# Designing an antibody Fv against ribonuclease H

An arginine on a helix of ribonuclease H, flanked by acidic neighbours, marks this binding site. The binder is an antibody Fv, and every gain, loss or lack of change described here is a computational estimate, as are the structures.

Target sequence: MKKVSIYTDGACSGNPGDGGWGAILIYGNHEKEVSGFEKDTTNNRMELVAAINALKMLKEPCEVDLYSDSAYLVNGFLQNWVEKWKKNGWKTSNKEEVKNMELWQELDRLSNIHKIRWIKVKGHSDNEYNNRCDKLATDEIKKNSKK

Starting design: VH: EVQLQQSGAELVKPGASVKLSCTASGFTFTYSAIHWVKQRPEQGLEWIGRIIIRNGDTKYDPKFQGKATITADTSSNTAYLQLSSLTSEDTAVYYCARMDDFDYWGQGTTLTVSS VL: DIVLTQSQKFMSTSVGDRVSVTCKASQNVNIFLAWYQQKPGQSPKALIYSVSIRHSGVPDRFTGSGSGTDFTLTISNVQSEDLAEYFCQQFNIDLYTFGGGTKLEIK

Here is the predicted structure of the unmutated complex.
């Protein structure tokens, strides 16, 4: 399987508000940037969307190191939230539907195709790739807001 | 090289069931998704559903819920499409395809439902 | 569900021409829009992935563009072997759907 490093980041001008997402995929010496815009969204939704859309760029099964500054995204897998939700029918402790359930289900699907290591990074730090993803996301908001 | 080899043409009677096969080679079958697509000349291409091989999870277009059953056998690297209670509307070419981008397609299996 | 509309069912062109096949989605599909070529008697063949990325072996004269809901496959310098039906397909999060197809005829 090919080894790929992926950096993702989401941004939102409010909660809810205009959102952007950005990702950088790295394979050997090759880099690919991808980004997008979404109206009436949240920061947590954009973090999940960034990871989903980056993983969907992979044409074949890969070993993936996925870097994100989102505790929400990363803990879904590192704290086994997704596994627990699958066992309990996607319900919270209050028996309500898990927020962003369809996005979590898509991430679960992708994690059963690719071998993913989820890696938490510190946001707005000296990590150049994470900072580039943040710029991709915020630039999408600037480009597409009020249109 | 990646290949998806489909089973041969079928001629079946209304009311019967049929099981079509799609055998994979040239990639790690366990780390994949196999999709099934129906094609009729006037209806174009219709997505039936897919299976995630590693865990057996399936998803179907609502139009095929109850009609189609997708399974897989990892020991033979084969995915299956079973179609039940066949009618003339099931007469079509059926394709299997790999992954969300459908980067590789099988050659197709012609199913004819005729009394 | 997401409906993909290819408004022209048939297009006719000549070798050397430039032709554009359009696809409109009923909802935003982000960048997850693909194009397939199906020659008579053959299974579909992947052309374009994620709007604009050519699959391996696809000639440079095939280009994809668009975003959100409006997408275009452009064939420049059309060749006789480009006689085929062209389908768009969305593979965003929910159910997958295909456009109705556009048959390209070469004079």
């Amino acid at each position: 399987m090919k080894k790929v490093s992926i950096y993702t980041d989401g941004a939102c001008s409010g909660n809810p508000g205009d959102g952007g997402w950005g990702a950088i995929l790295i394979y050997g010496n090759h880099e690919k940037e991808v980004s997008g815009f979404e109206k009436d969204t949240t920061n947590n939704r954009m973090e999940l969307v960034a990871a989903i859309n980056a993983l969907k760029m992979l044409k074949e099964p890969c070993e993936v190191d996925l870097y994100s500054d989102s505790a929400y995204l990363v803990n879904g897998f590192l704290q086994n939230w997704v596994e627990k939700w699958k066992k309990n029918g996607w319900k919270t402790s209050n028996k309500e539907e898990v927020k962003n359930m369809e996005l979590w289900q898509e991430l679960d699907r992708l994690s059963n195709i690719h071998k993913i290591r989820w890696i938490k990074v510190k946001g707005h730090s000296d990590n150049e790739y994470n900072n580039r993803c943040d710029k991709l996301a915020t630039d999408e908001i600037k480009k597409n807001s009020k249109k | 090289e990646v290949q998806l080899q489909q089973s041969g043409a079928e001629l079946v009677k209304p009311g019967a069931s049929v099981k079509l096969s799609c055998t994979a080679s040239g990639f790690t079958f366990t780390y994949s998704a196999i999709h099934w697509v129906k094609q009729r000349p006037e209806q174009g291409l219709e997505w039936i559903g897919r299976i995630i091989i590693r865990n057996g999870d399936t998803k179907y277009d609502p139009k095929f819920q109850g009609k189609a059953t997708i399974t897989a056998d990892t020991s033979s690297n084969t995915a299956y499409l079973q179609l039940s209670s066949l009618t003339s509307e099931d007469t079509a070419v059926y394709y299997c395809a790999r992954m969300d981008d459908f980067d590789y397609w099988g050659q197709g299996t012609t199913l004819t439902v005729s009394s | 569900d997401i409906v993909l509309t290819q408004s022209q069912k048939f297009m006719s062109t000549s070798v050397g021409d430039r032709v554009s096949v359009t696809c409109k989605a009923s909802q935003n599909v982000n960048i997850f829009l693909a194009w397939y070529q199906q020659k008579p008697g053959q299974s579909p063949k992947a052309l374009i992935y994620s709007v604009s990325i050519r699959h391996s072996g696809v000639p440079d004269r095939f280009t994809g563009s668009g975003s959100g809901t409006d997408f275009t496959l452009t064939i420049s310098n059309v060749q006789s072997e480009d006689l085929a039906e062209y389908f768009c397909q969305q593979f965003n999060i929910d159910l997958y759907t295909f456009g109705g197809g556009t048959k390209l005829e070469i004079k």

Binder residues carry the prefix H: (heavy) or L: (light), and target residues carry none. Numbering is sequential along each chain.

The arginine is R109. In the starting model it forms a salt bridge with H:D100, but also lies near the like-charged H:R50. On another helix, K56 hydrogen-bonds to the backbone of L:F91 and L:N92. Loop residues M1, K59 and P61 offer further packing surface. Each trial mutates the best design so far and is compared with it.

## Trial 1: H:N55->S/H:D100->E/L:N92->D

These mutations are predicted to be strongly deleterious, and the starting design stays. Originally H:N55 rests on N112, H:D100 pairs with R109, and L:N92 bonds to K56. The variant has no reliable placement on the target. A longer acid might fit poorly between R109 and the repelling E106, but any of the mutations could be responsible.

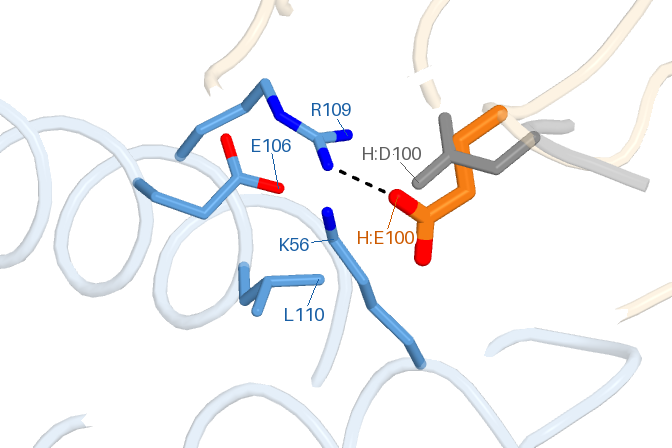
H:D100->E beside K56, E106, R109 and L110, with the old side chain gray, the new one orange and the target blue. Throughout, dashed lines are the polar contacts of just the one model drawn; the discussion ignores those that don't recur across predictions.

## Trial 2: H:R54->L/L:N92->D/L:I93->D

This variant is predicted to bind far more weakly and is dropped. Its binding geometry is uncertain. It replaces H:R54, which lies against N112, and puts an acid where L:I93 meets E106, inviting repulsion. L:N92->D is shared with trial 1, making it suspect without isolating it.

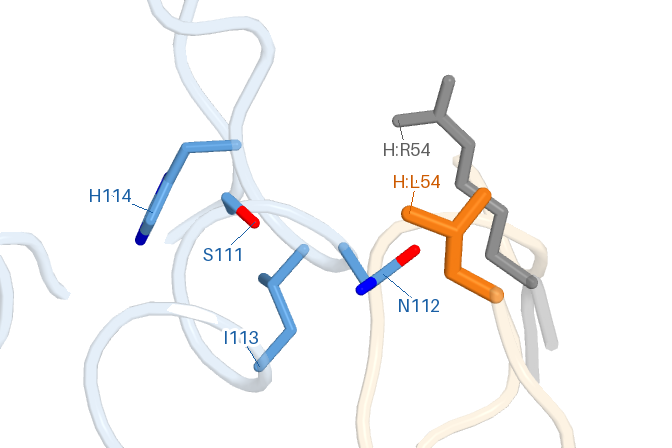
H:R54->L near S111, N112, I113 and H114.

## Trial 3: H:Y31->P/H:I52->V/L:I31->L

The variant is predicted to bind much more tightly and becomes the best design so far. In CDR-H1, proline keeps the tyrosine's contact with P61 but gives up M1 and K115. H:V52 retains R109 and N112 while losing I113. L:L31 settles against V34, which isoleucine only grazed, and H:R54 gains a hydrogen bond to the N112 backbone.

With several contacts lost, the size of the gain is not readily explained. Better hydrophobic fit or a stiffer loop may contribute.

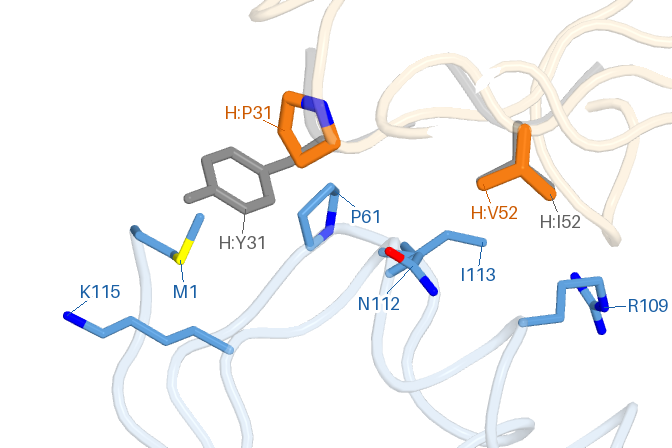
H:Y31->P/H:I52->V with M1, P61, R109, N112, I113 and K115.

## Trial 4: H:P31->F/L:N28->S

Weaker binding is predicted, so the trial 3 design stays. Phenylalanine reaches K115 as well as P61, while L:S28 loses asparagine's faint touch on F37. The hydrogen bonds from H:R54 to N112 and from L:N92 to K56 disappear, which may outweigh the added packing.

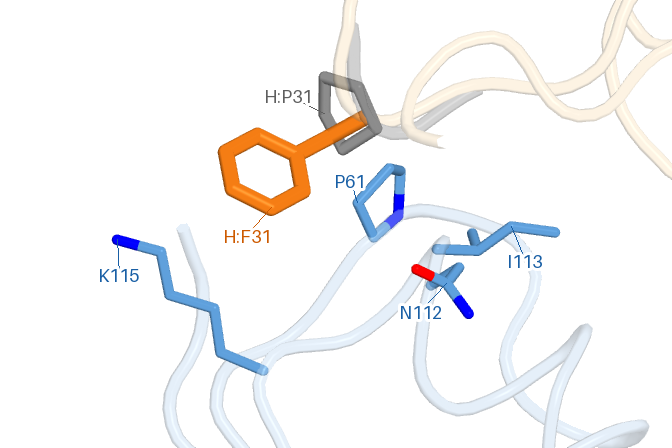
H:P31->F near P61, N112, I113 and K115.

## Trial 5: H:N55->Y/H:D101->F

This pair is predicted to be strongly deleterious and is not kept. Aromatic rings replace H:N55, which sits against N112, and H:D101, which only brushes K59. No dependable model of the complex emerges, so it is unclear whether either ring finds room.

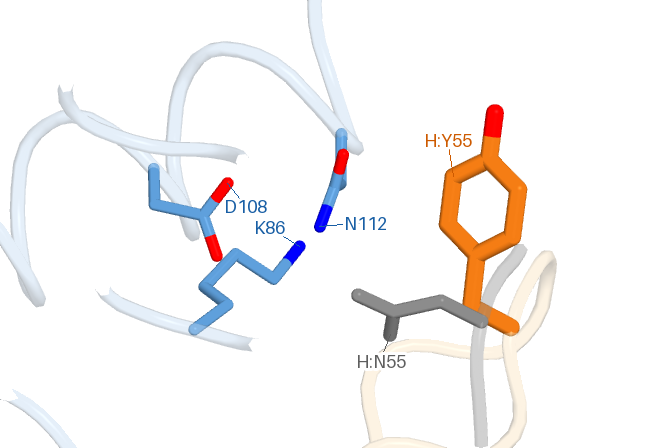
H:N55->Y near K86, D108 and N112.

## Trial 6: H:D101->F/L:F91->Y

The pair is predicted to be beneficial, and both mutations carry forward. H:F101 in CDR-H3 packs against K59, whose long hydrocarbon stem suits a ring. L:Y91 keeps the backbone hydrogen bond to K56, though it loses the packing there. H:D100 adds a salt bridge to K56 and L:I93 engages I52 and E106, while L:Y49 loses its bond to the K56 backbone.

Because H:F101 is tolerated here, H:N55->Y is the likelier problem in trial 5.

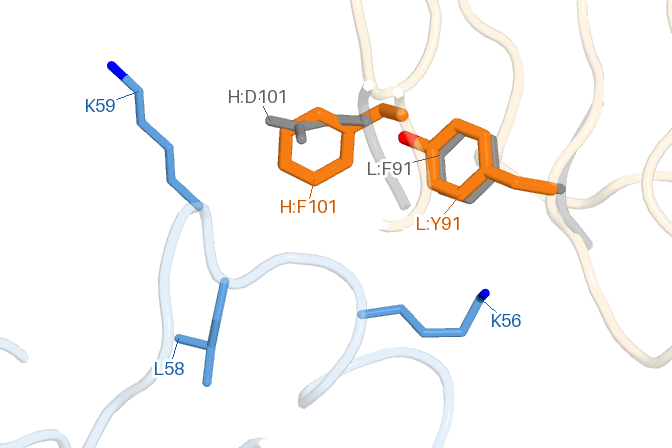
L:F91->Y/H:D101->F with K56, L58 and K59.

## Trial 7: H:P31->F/L:N30->Y

The predicted effect is neutral, leaving the trial 6 design in place. H:F31 spreads over M1, P61 and K115. L:Y30 reaches beyond asparagine's light contacts with W21 and N53, hydrogen-bonding to E38 and R45 and packing against V49. However, the H:D100 salt bridge to K56 and the H:R54 bond to N112 are lost, so gains and losses may cancel.

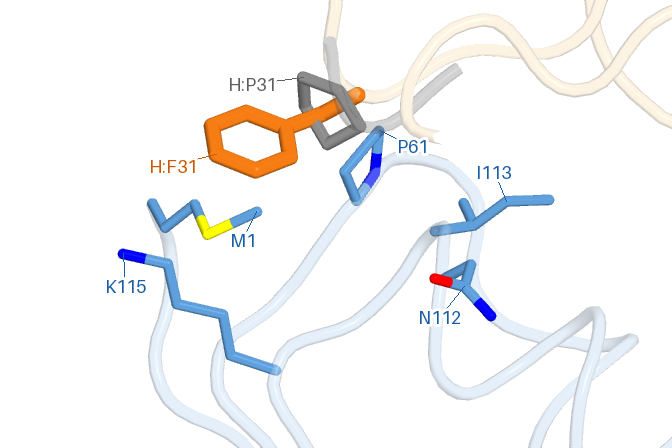
H:P31->F with M1, P61, N112, I113 and K115.

## Trial 8: L:L31->E/L:I93->Y

Binding is predicted to be much weaker, and neither mutation is retained. L:L31 had covered V34 and M57, a nonpolar patch ill suited to a charge. L:I93 had fitted against I52 and E106, where tyrosine may be too bulky. Both explanations are tentative, since the variant cannot be placed with confidence.

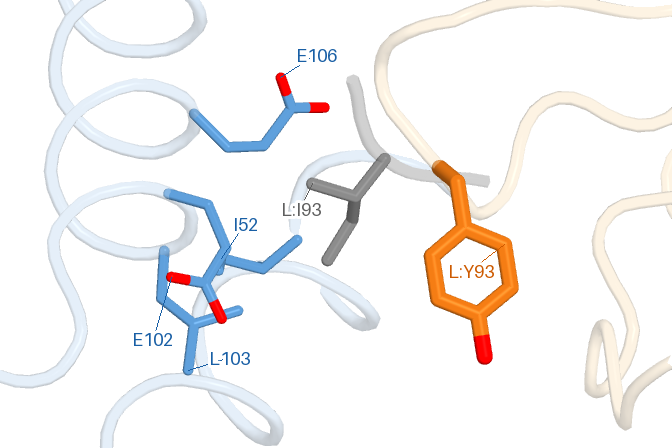
L:I93->Y near I52, E102, L103 and E106.

## Trial 9: H:P31->H/H:S32->R/L:F32->Y

This set is predicted to be strongly deleterious and is discarded. It alters the proline against P61, puts a long cation at a serine with no stable target contact, and adds a hydroxyl to the ring lying on N53 and K56. Crowding is possible, but without a trustworthy complex the cause remains open.

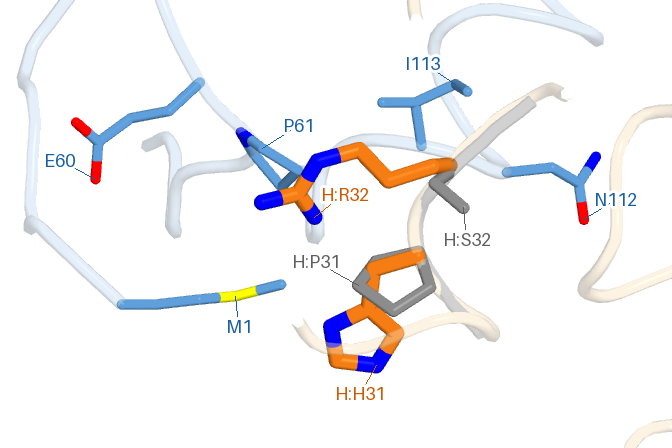
H:P31->H/H:S32->R near M1, E60, P61, N112 and I113.

## Trial 10: H:A33->R/L:N92->Q

The variant is predicted to bind far more weakly, so the best design so far stands. Beforehand, H:A33 just reaches I113 and L:N92 only skims K56. The new contacts are unresolved, but an arginine at H:33 would add bulk and positive charge near R109, a plausible penalty.

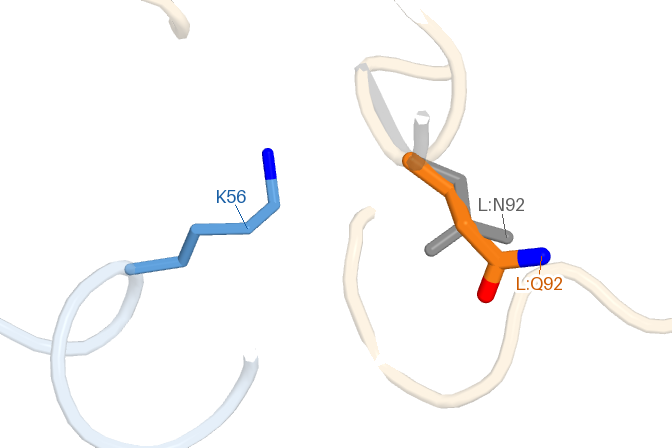
L:N92->Q beside K56.

## Trial 11: H:P31->K/L:Y49->F/L:S50->N

A large loss of binding is predicted, and the set is dropped. The original residues lie against P61, K59 and M57, respectively, and the variant finds no convincing orientation. Lysine at H:31 might be repelled by K115, though the lost hydroxyl at L:49 or the larger amide at L:50 could also matter.

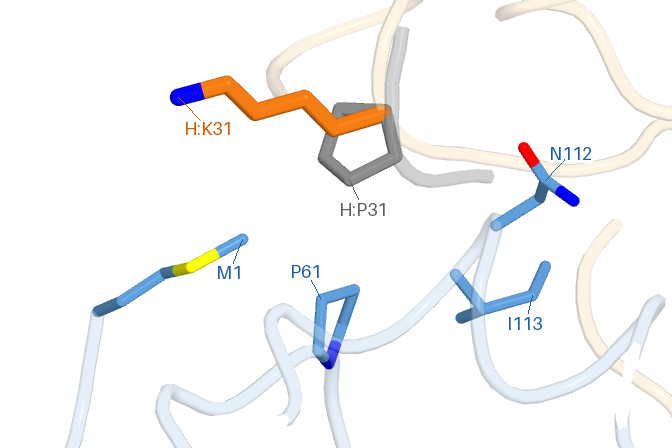
H:P31->K near M1, P61, N112 and I113.

## Trial 12: H:A33->T/H:R54->K/H:D100->S

These mutations are predicted to weaken binding greatly and are not adopted. Serine cannot reproduce the salt bridges from H:D100 to K56 and R109, an obvious candidate cause. Yet the H:R54 bond to N112 is also at risk, threonine adds bulk beside I113, and the modelled complex is too uncertain to separate these effects.

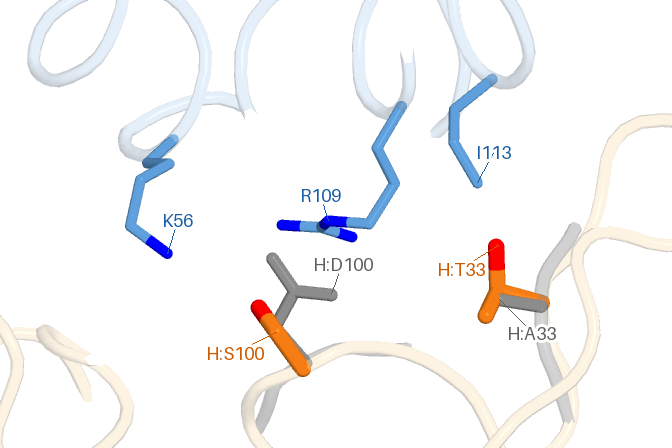
H:D100->S/H:A33->T near K56, R109 and I113.

## Trial 13: H:P31->Y/H:A33->D/L:Y49->W

This variant is predicted to bind more tightly and becomes the best design so far. The restored H:Y31 covers M1, P61 and K115, now also hydrogen-bonding to K115. H:D33 forms a salt bridge with R109 and packs against I113, which alanine hardly reached. At framework position L:49, the broad tryptophan ring extends the contact from K59 to M57 and L58.

H:R54 loses its bond to N112, and H:D57 approaches the like-charged D108. Each mutation adds plausible interactions, so none can take sole credit.

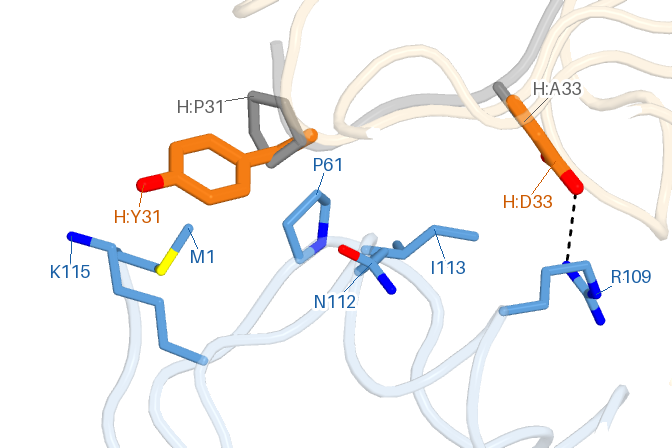
H:P31->Y/H:A33->D with M1, P61, R109, N112, I113 and K115.

## Trial 14: H:D33->T/L:S50->E

The pair is predicted to be deleterious, and the trial 13 design stays. Threonine loses the R109 salt bridge and makes only glancing contact with R109 and I113. L:E50 keeps serine's contact with M57 and gains a salt bridge to K32, while L:L31 slips off V34. The new charge pair apparently does not repay these losses.

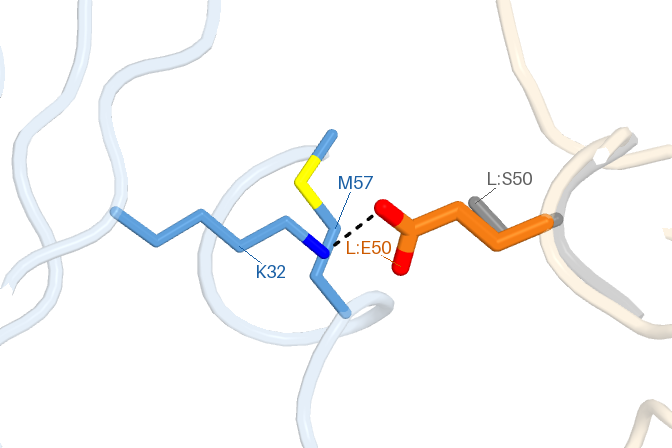
L:S50->E with K32 and M57.

## Trial 15: H:T30->Y/H:S32->N/L:N30->H

Much weaker binding is predicted, and these mutations are left behind. The replaced residues make only marginal contacts: H:T30 with N112, H:S32 with I113, and L:N30 with W21 and N53. Those contacts do not explain the loss, and no reliable arrangement is found. Larger side chains may disturb the loops.

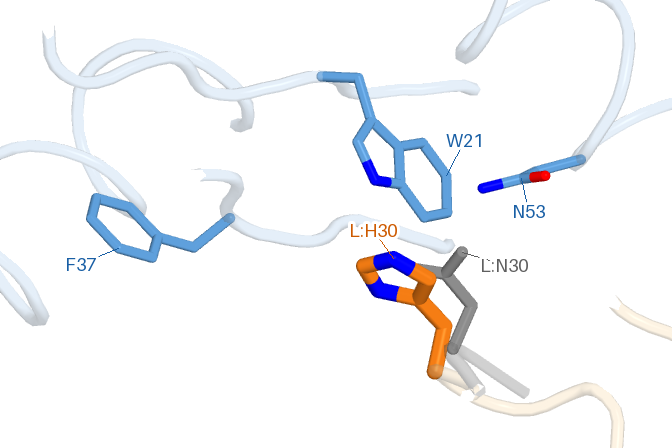
L:N30->H near W21, F37 and N53.

## Trial 16: H:D33->E/L:S50->T

These conservative mutations are predicted to be neutral and are not carried forward. H:E33 preserves the R109 salt bridge and I113 packing, and L:T50 rests on M57 as serine does. H:D100 loses its bridge to K56 without an evident net cost. Together with trial 14, this suggests that charge matters more than exact length at H:33.

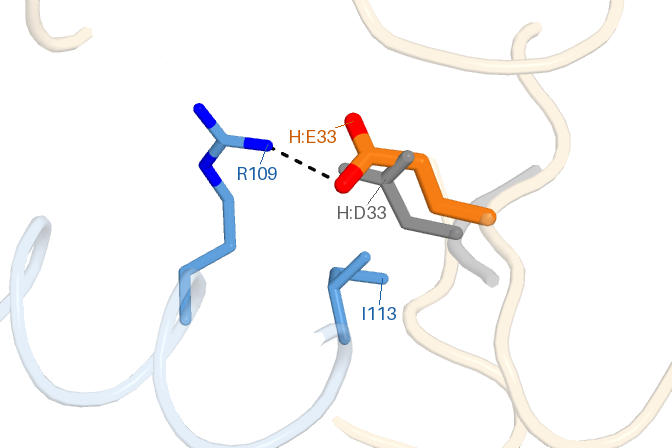
H:D33->E with R109 and I113.

## Trial 17: H:R50->E/H:D100->K/L:I53->D

The variant is predicted to bind far more weakly and is set aside. Its placement on the target is unresolved. Glutamate at H:50 could relieve repulsion with R109, but lysine at H:100 replaces the acid bridging K56 and R109 with a like charge. L:D53 also brings charge to a position that grazes M57. The reversal at H:100 is a plausible cause, though not an isolated one.

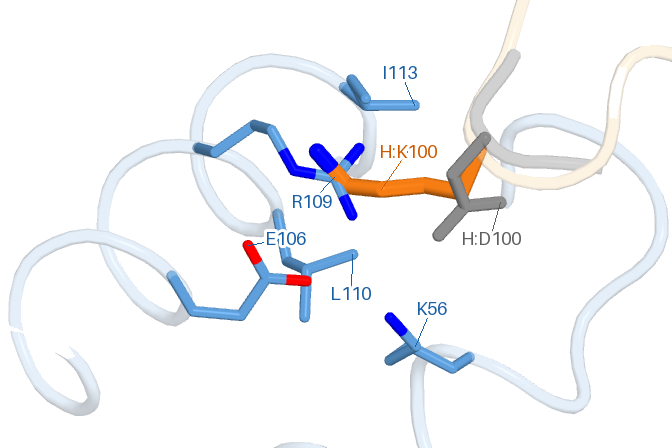
H:D100->K near K56, E106, R109, L110 and I113.

## The final design and what the target wants

The best design overall comes from trial 13. It is predicted to bind much more tightly than the start, with a confidently modelled interface, and carries H:A33->D/H:I52->V/H:D101->F/L:I31->L/L:Y49->W/L:F91->Y.

Final design: VH: EVQLQQSGAELVKPGASVKLSCTASGFTFTYSDIHWVKQRPEQGLEWIGRIVIRNGDTKYDPKFQGKATITADTSSNTAYLQLSSLTSEDTAVYYCARMDFFDYWGQGTTLTVSS VL: DIVLTQSQKFMSTSVGDRVSVTCKASQNVNLFLAWYQQKPGQSPKALIWSVSIRHSGVPDRFTGSGSGTDFTLTISNVQSEDLAEYFCQQYNIDLYTFGGGTKLEIK

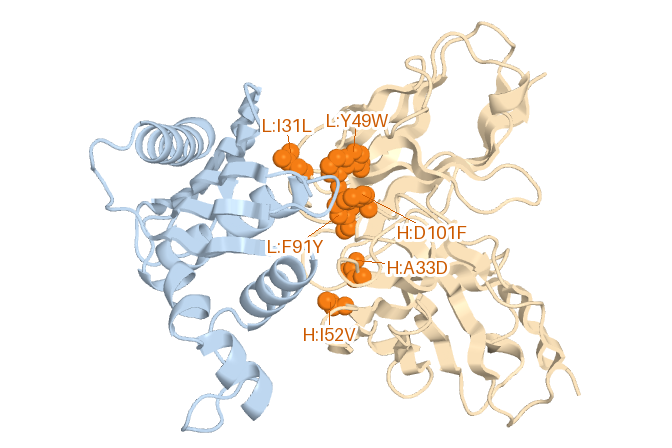
The final complex, with the target pale blue, the binder pale orange and side chains that differ from the start as orange spheres.

The predictions favor acids facing the target's central positive charges: aspartate or glutamate at H:33 for R109, and aspartate at H:100 between R109 and K56. Around them, they favor nonpolar packing, with H:F101 and L:W49 along the stretch from M57 to K59, L:L31 on V34 and M57, and L:I93 against I52 and E106. L:F32 and L:Y91 hold K56, while H:V52 rests on R109. H:31 accepts proline against P61, or a tyrosine that also reaches M1 and K115.

The predictions disfavor new positive charges near R109, acids at L:31 or L:93, and replacing H:D100. Variants that alter H:R54 or H:N55 beside N112, or L:N92 beside K56, also fare poorly. Because mutations are always tested in combination, these preferences remain inferences. Extra contacts at the rim appear to help only when the existing polar interactions largely survive.